Mutations in a minibinder against a Yersinia DUF3757 protein

The target is a DUF3757 domain-containing protein from Yersinia.

Target sequence: MTTKLVALSLFLFSQYILADEKFSCPSKSEINHQQGVYTSNDGKWLGVSLGTENNGYINSFMHVIYIPYKNLDQKIGTLTSCKYSLEFGSVDMYFRDEDSLGDGGMYLSIEGEINWLKSPELLYGSEAYMCTATHTNQCILKRLTHDIVSAYKATF

Starting binder: MSDEDALERFMQALEELLELFRRRFENNPDDPEYIPSRIQFIINAAFEYQEAIEDNGDDGDDDDRRR

Predicted complex (target, then binder):
């Protein structure tokens, strides 16, 4: 059993060495709420609700939207937010950790990931992709390394 | 948490989101309509929260011990 778990961990780790860091929205159990402010346990996600200060607990994850950056050949993009339903209304959670270039940007890829569907309508003048899987760990993105992003920016 | 502390925490969260959106807009200027609408959303949320706090404080009854 222990040897089997170690082998599985090494396999998953080697995939990330080749493909960059796995990234996903926080599960609802990782999100705390106090008077209109929603924060994740790791401090990396922040949201505020519209309206009254007591919109309640998170009911369920709704979706996440990915938008490719136009200036990076549509291979690299960002999240708009992770959206959750509340007892009344909804909240958008935003990732606020340091980016790979130190410029505040998010640089993500959904290339090769399943569960992402192209939106039938443009969003903010761009093609958008939506993941509506039931659990946040089924909406996976890859957070790109500094070297990869820099190479793309130098080409385009 | 007191009403003053809750308002301060809420306004700090809004300020953090505004700064985040500003930096991200600078990094992707080809998506200007998304970021401006998010900024307007945050401004509206701040006004609605402030109105909710003022309503509670203006009812003329001060038996709440949270202060």
């Amino acid at each position: 059993m222990t040897t089997k778990l170690v082998a599985l961990s090494l396999f998953l780790f080697s995939q990330y060495i080749l493909a960059d860091e796995k990234f996903s929205c926080p599960s609802k159990s990782e999100i705390n709420h106090q008077q209109g402010v929603y924060t994740s346990n790791d401090g990396k996600w922040l949201g505020v609700s519209l309206g009254t200060e007591n919109n309640g607990y998170i009911n369920s994850f709704m979706h996440v939207i990915y938008i490719p950056y136009k200036n990076l050949d549509q291979k690299i993009g960002t999240l708009t937010s992770c959206k959750y339903s509340l007892e009344f209304g909804s909240v958008d959670m935003y990732f606020r950790d340091e980016d790979s270039l130190g410029d505040g940007g998010m640089y993500l890829s959904i290339e090769g990931e399943i569960n992402w569907l192209k939106s039938p309508e443009l969003l903010y003048g761009s093609e958008a992709y939506m993941c509506t899987a039931t659990h946040t760990n089924q909406c996976i993105l890859k957070r790109l390394t500094h070297d990869i992003v820099s190479a793309y920016k130098a080409t385009f | 948490m007191s009403d003053e502390d809750a308002l301060e925490r809420f306004m700090q969260a809004l300020e953090e989101l505004l700064e985040l959106f500003r930096r991200r807009f600078e990094n992707n200027p080809d998506d200007p309509e998304y970021i401006p609408s998010r900024i307007q959303f945050i401004i509206n949320a701040a006004f609605e929260y402030q109105e909710a706090i003022e309503d509670n404080g203006d009812d003329g009854d001060d038996d709440d011990r949270r202060r």

All structures here are predicted, and every statement about binding is computed from them, not measured.

1. The first round applies A13V+R23D+A45R to the starting binder, the initial baseline. In helix 1, A13 rests against target V37 and L46, and R23 against target G104; in helix 2, A45 grazes target L50. Predicted binding is greatly reduced. No reliable pose emerges, so crowding at position 13 and the altered charges remain untested explanations.

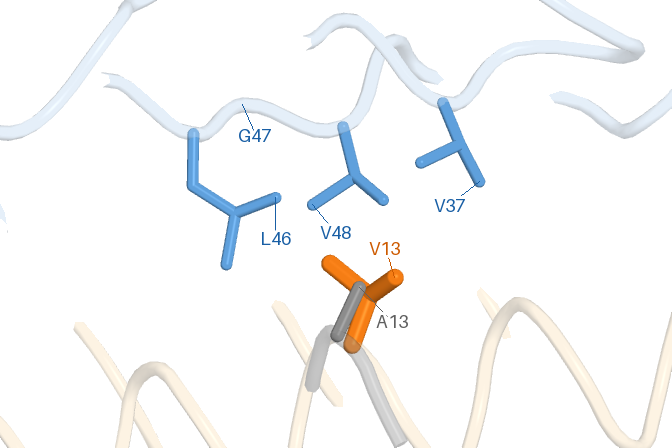
A13V beside target V37, L46, G47 and V48, with the old side chain gray, the new one orange and the target blue. Dashes in these pictures mark polar contacts in a single prediction; some don't hold up in repeat predictions, and the text doesn't count them.

2. D30V replaces an aspartate in the binder's loop that only brushes target K70 and N71. The variant comes out behind in the prediction. Valine meets target I67 and Y69, its backbone hydrogen-bonds to target S126, and the pose shifts. These added contacts do not explain the loss.

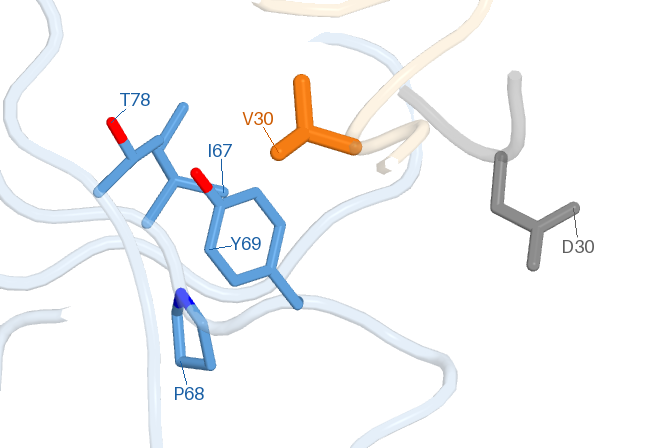
D30V with target I67, P68, Y69 and T78.

3. R38K shortens a helix 2 side chain that lies against target Y94 and hydrogen-bonds to it. Predicted binding is essentially unchanged, and the baseline stays. Lysine keeps the hydrogen bond without the packing, which suggests that either long, basic residue can serve in this pose.

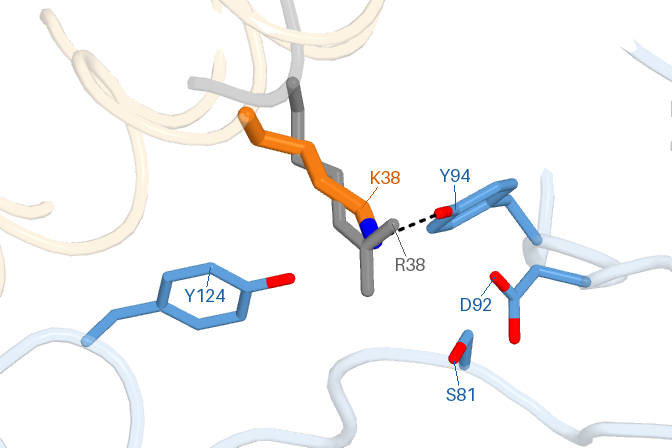
R38K with target S81, D92, Y94 and Y124.

4. In M1L+L17K+F21L, the binder's M1 starts out touching target Q34, L17 covers target L46, V48 and Y94, and F21 also meets Y94. The modelled interface deteriorates sharply, leaving no dependable pose. L17K is the likeliest cause, since burying a charge against nonpolar strand residues is costly, but it is not tested alone.

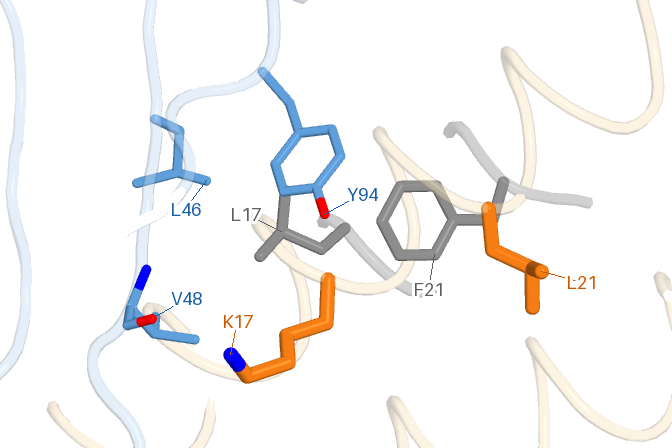
L17K and F21L overlaid on the earlier pose, with target L46, V48 and Y94.

5. F10Q exchanges a helix 1 ring lying over target G36, V37 and V48 for an amide. Predicted binding is improved, and this becomes the baseline. Glutamine hydrogen-bonds to the backbone of target Q35 and G51 while touching G36, V48 and L50, and binder D3 and L7 reach target T52. The amide probably satisfies exposed backbone groups that phenylalanine can only cover.

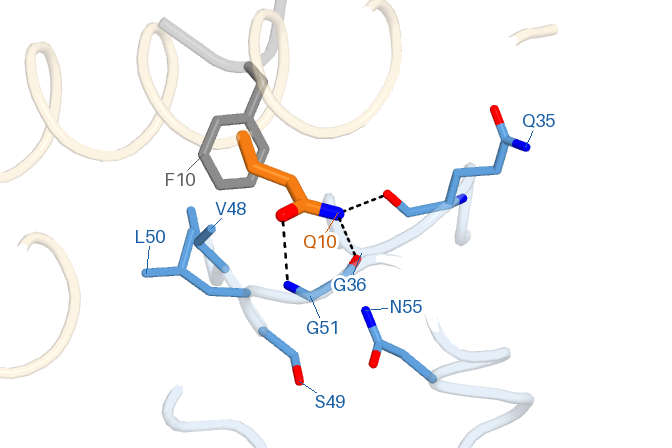
F10Q with target Q35, G36 and V48 through G51.

6. Q10F+E33W+A45W alters the binder's backbone-bonding glutamine, a helix 2 glutamate paired with target K70, and an alanine just reaching target L50. The modelled interface deteriorates. The pose shifts, with W33 on target T80 and W45 on target S49 and L50. The rings apparently fail to repay the lost hydrogen bonds and salt bridge.

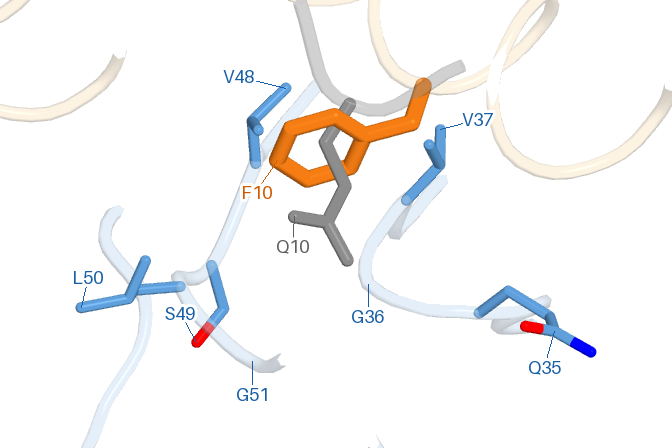
Q10F with target Q35, G36, V37 and V48 through G51.

7. N56D puts a charge on a helix 2 residue that has only marginal contact with target T52. The prediction shows no real difference, so the baseline holds. Aspartate finds no lasting partner, as expected of a position outside the main interface.

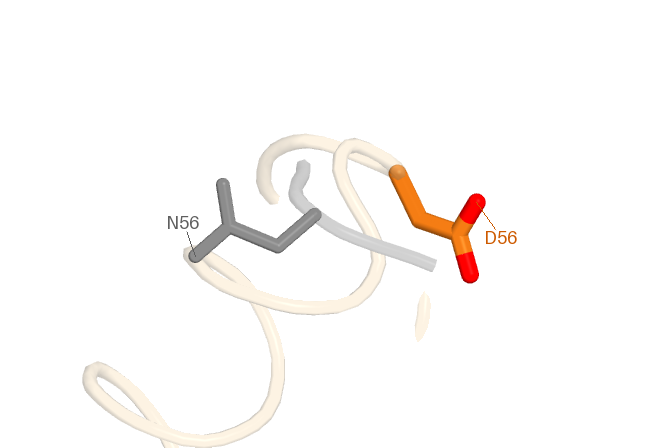
N56D, with no target residue close enough to draw.

8. The next round is D3E+L14R+N56M. Binder D3 touches target T52, N56 skims it, and L14 lies against target L50. The trio falls behind in the prediction. E3 and M56 make no steady contact, while R14 reaches target V48 and the backbone of S49. The pose moves and binder Q10 loses its bond to target G51, so arginine may be disturbing the neighbouring site.

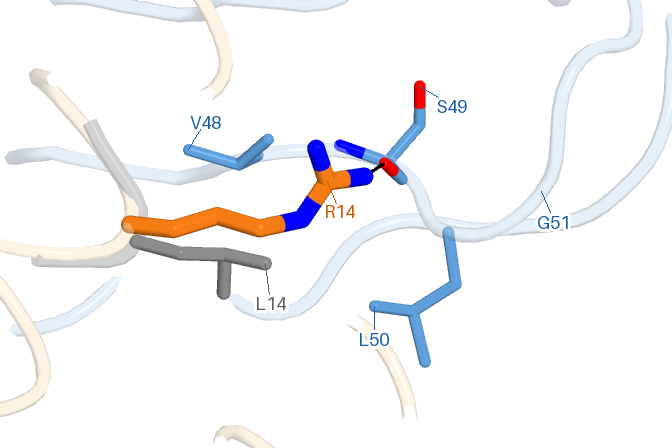
L14R with target V48, S49, L50 and G51.

9. D3T+Q10F+R38Y changes the binder's contact with target T52, its glutamine anchor, and an arginine that now touches target T80 and Y94 and bonds to the backbone of L79 and T80. Predicted binding is reduced. T3 loses contact, F10 covers target G36, V48 and S49, and Y38 meets target Y94 and Y124. As in round 6, packing replaces hydrogen bonds, a plausible cost that cannot be assigned to one mutation.

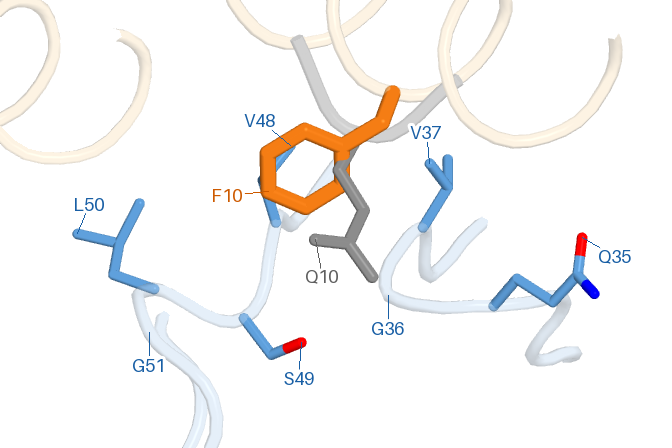
Q10F beside target Q35, G36, V37 and V48 through G51.

10. Before L14H+E33Q+S37T, binder L14 touches target L50, E33 pairs with target K70, and S37 sits against target Y124. This combination comes out behind in the prediction. Histidine contacts target V48 and L50, but Q33 and T37 hold no steady contacts. Losing the salt bridge may contribute, as may a more polar residue on the nonpolar patch.

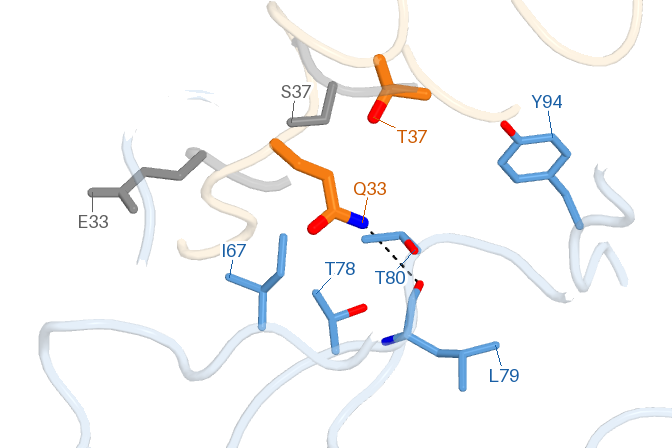
E33Q and S37T with target I67, T78, L79, T80 and Y94.

11. E16L+N28P+D30F acts on polar binder residues. E16 touches target L46 and pairs with R96, and N28 hydrogen-bonds to target Y69. D30 now touches target Y69, bonds to N71 and Y107, and pairs with K153. The modelled interface deteriorates. In a shifted pose, L16 lies against target L46 and R96, P28 is disengaged, and F30 meets target T78. Nonpolar side chains cannot keep the former polar links, which probably explains the loss.

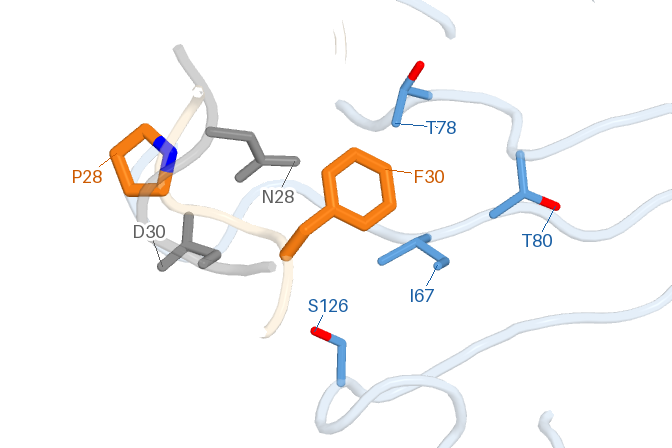
D30F and N28P with target I67, T78, T80 and S126.

12. In A6I+R9T+D31T, helix 1 residues A6 and R9 begin against target Q35 and Q34 respectively, R9 with a hydrogen bond, while loop residue D31 touches target Y69. The variant comes out ahead in the prediction and is the new baseline. I6 spans target Q35 and T52, T9 bonds to Q35, and T31 makes only glancing contact. The pose shifts, bringing binder R24 against target G104, G105 and M106. Fuller packing at position 6 may help, though no mutation is isolated.

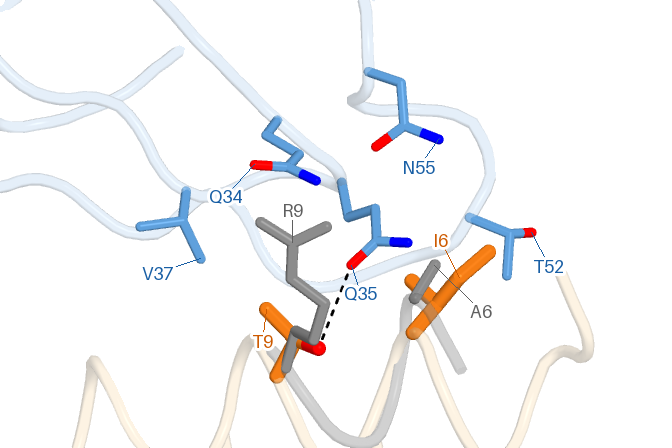
R9T and A6I with target Q34, Q35, V37, T52 and N55.

13. L7Y enlarges a helix 1 residue that has no steady target contact in the current pose. The modelled interface improves, and tyrosine is carried forward. It makes no steady contact either, so the contacts leave this gain unexplained.

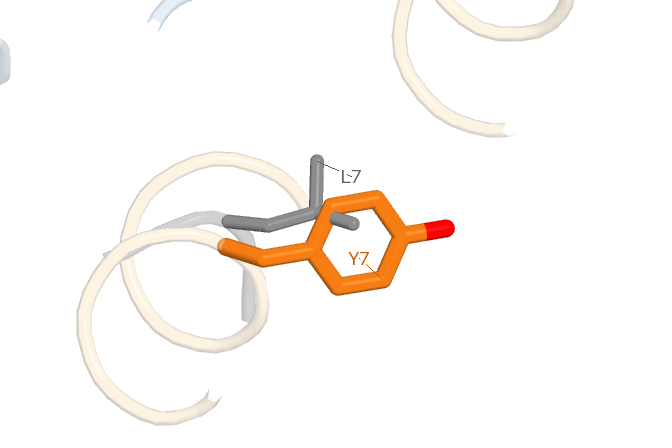
L7Y, with no target residue near enough to show.

14. Y34H changes a helix 2 ring seated among target I67, T80, L123 and Y124, its backbone bonded to target S126. Predicted binding is greatly reduced. Histidine keeps I67 and Y124, touches S126 and bonds to the Y124 backbone, but loses T80, L123 and the bond to S126. The smaller, more polar ring probably underfills this largely hydrophobic site.

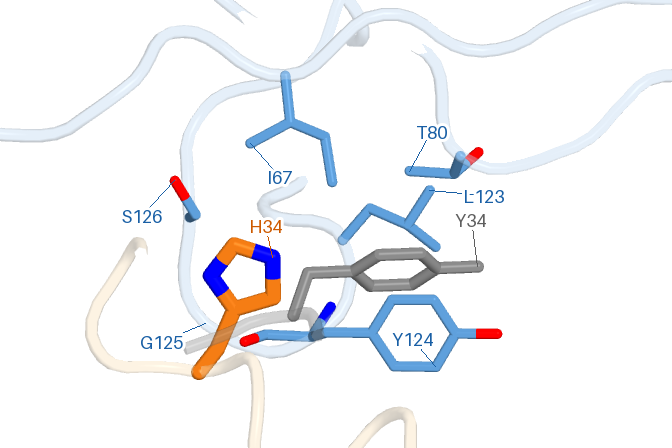
Y34H with target I67, T80 and L123 through S126.

15. E16Q+I35V+I42V neutralizes the binder glutamate that touches target L46 and pairs with R96, and trims helix 2 isoleucines that graze target T78 and Y94. The result trails the baseline in the prediction. Q16 keeps L46 but offers R96 only a hydrogen bond, and neither valine has a steady contact. Together with round 11, this hints that the charge at position 16 matters, although both rounds include other mutations.

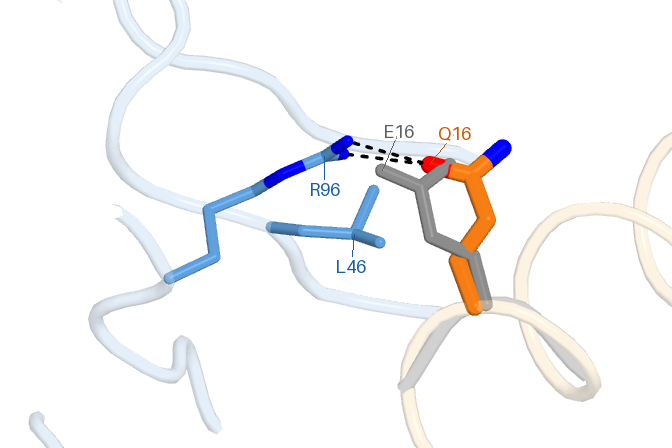
E16Q with target L46 and R96.

16. Next comes R23K+R24K+Y49M. Binder R23 pairs with target E98, R24 bonds to the target F95 backbone and lies along G104 to M106, and Y49 covers target L50 and G51. The modelled interface deteriorates markedly. Both lysines are left with faint contacts, and methionine retains only L50. Charge is conserved, so arginine's reach and flat hydrogen-bonding group may be what counts, along with the tyrosine ring.

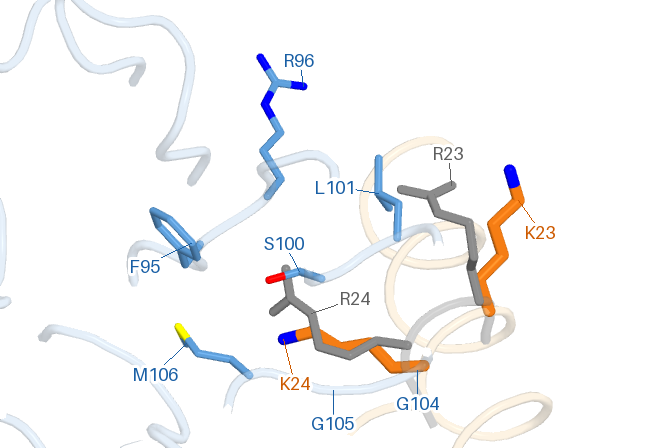
R24K and R23K with target F95, R96, S100, L101 and G104 through M106.

17. D30E lengthens the binder's loop aspartate, which touches target Y69, pairs with K153 and shares a backbone hydrogen bond with K70. Predicted binding is about level, and D30 stays. Glutamate keeps the backbone bond and contacts target Y69, K70 and L72, but loses the salt bridge. The extra packing may offset that loss.

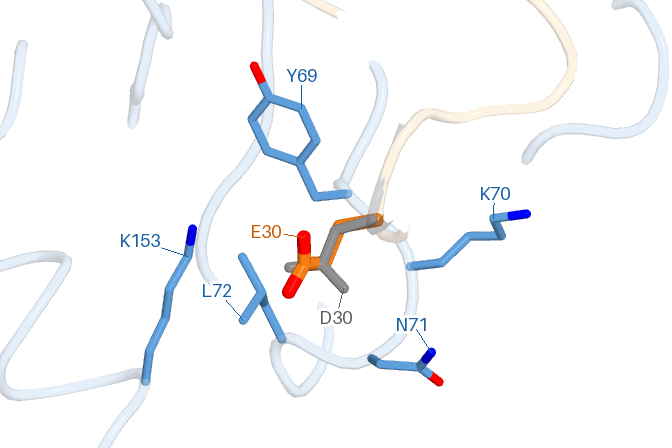
D30E with target Y69, K70, N71, L72 and K153.

18. F21L+I42L+A46G involves binder F21, which rests on target Y94, I42, which skims the same ring, and A46, which skims target L50. Predicted binding is improved, and all three mutations enter the baseline. Both leucines now meet Y94, while G46 remains marginal. The pair may fit around the ring better, though credit cannot be divided. That F21L is tolerated here strengthens the suspicion of L17K in round 4.

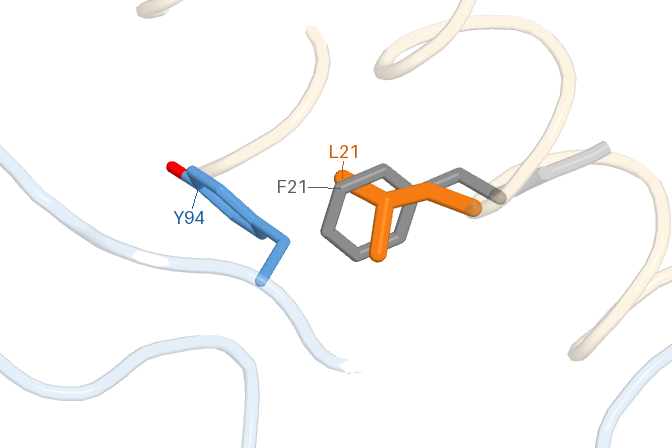
F21L with target Y94.

19. D3K reverses the charge of a helix 1 residue touching target T52. The prediction is effectively unchanged, and the baseline is kept. Lysine makes the same contact, so charge seems to matter little beside this neutral threonine.

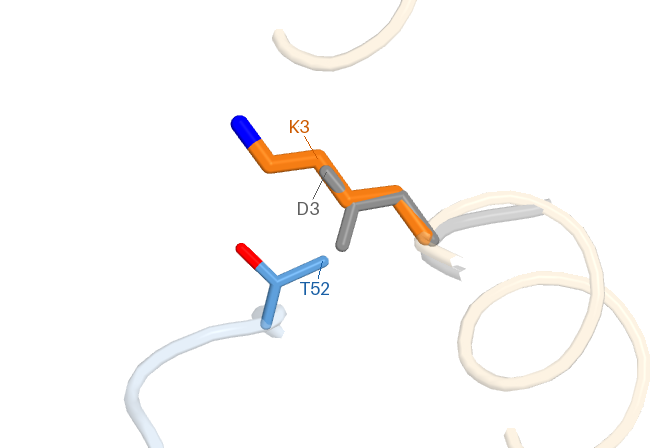
D3K with target T52.

The best design is that of round 18, carrying A6I+L7Y+R9T+Q10 in helix 1, where Q10 comes from F10Q, together with F21L+D31T+I42L+A46G. It comes out far ahead of the start in the prediction, with a confidently modelled interface.

Final binder: MSDEDIYETQMQALEELLELLRRRFENNPDTPEYIPSRIQFLINAGFEYQEAIEDNGDDGDDDDRRR

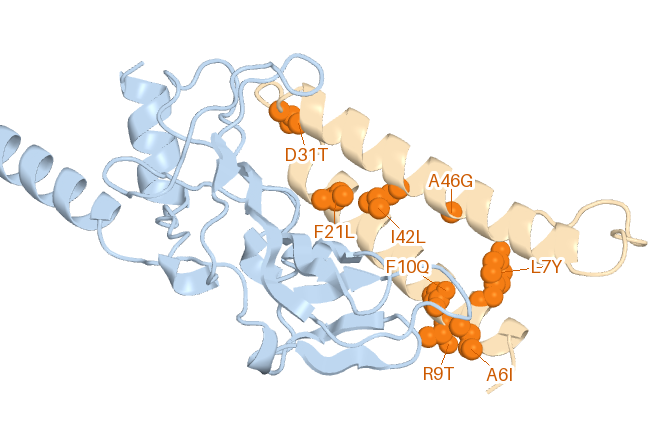
The whole final complex, with the target pale blue, the binder pale orange and side chains that differ from the start as orange spheres.

The predictions favor a binder that covers target V37, L46, V48 and Y94 with aliphatic side chains: alanine at position 13 and leucines at 14, 17, 21 and 42. Single mutations give the firmest evidence, supporting glutamine at 10 to bond with the target backbone around Q35 and G51, and tyrosine at 34 against target I67, L123 and Y124. Tyrosine at 7 is also favored, for no evident reason.

Combined mutations suggest keeping binder E16 for target R96, E33 for target K70, arginines at 23 and 24 along the target's F95 to M106 stretch, and I6 and Y49 near target L50 to T52. Position 30 accepts either acidic residue, while positions 3 and 56 appear tolerant. The predictions argue against placing charges on the nonpolar strands, shrinking the ring at 34, or trading established hydrogen bonds and salt bridges for hydrophobic bulk.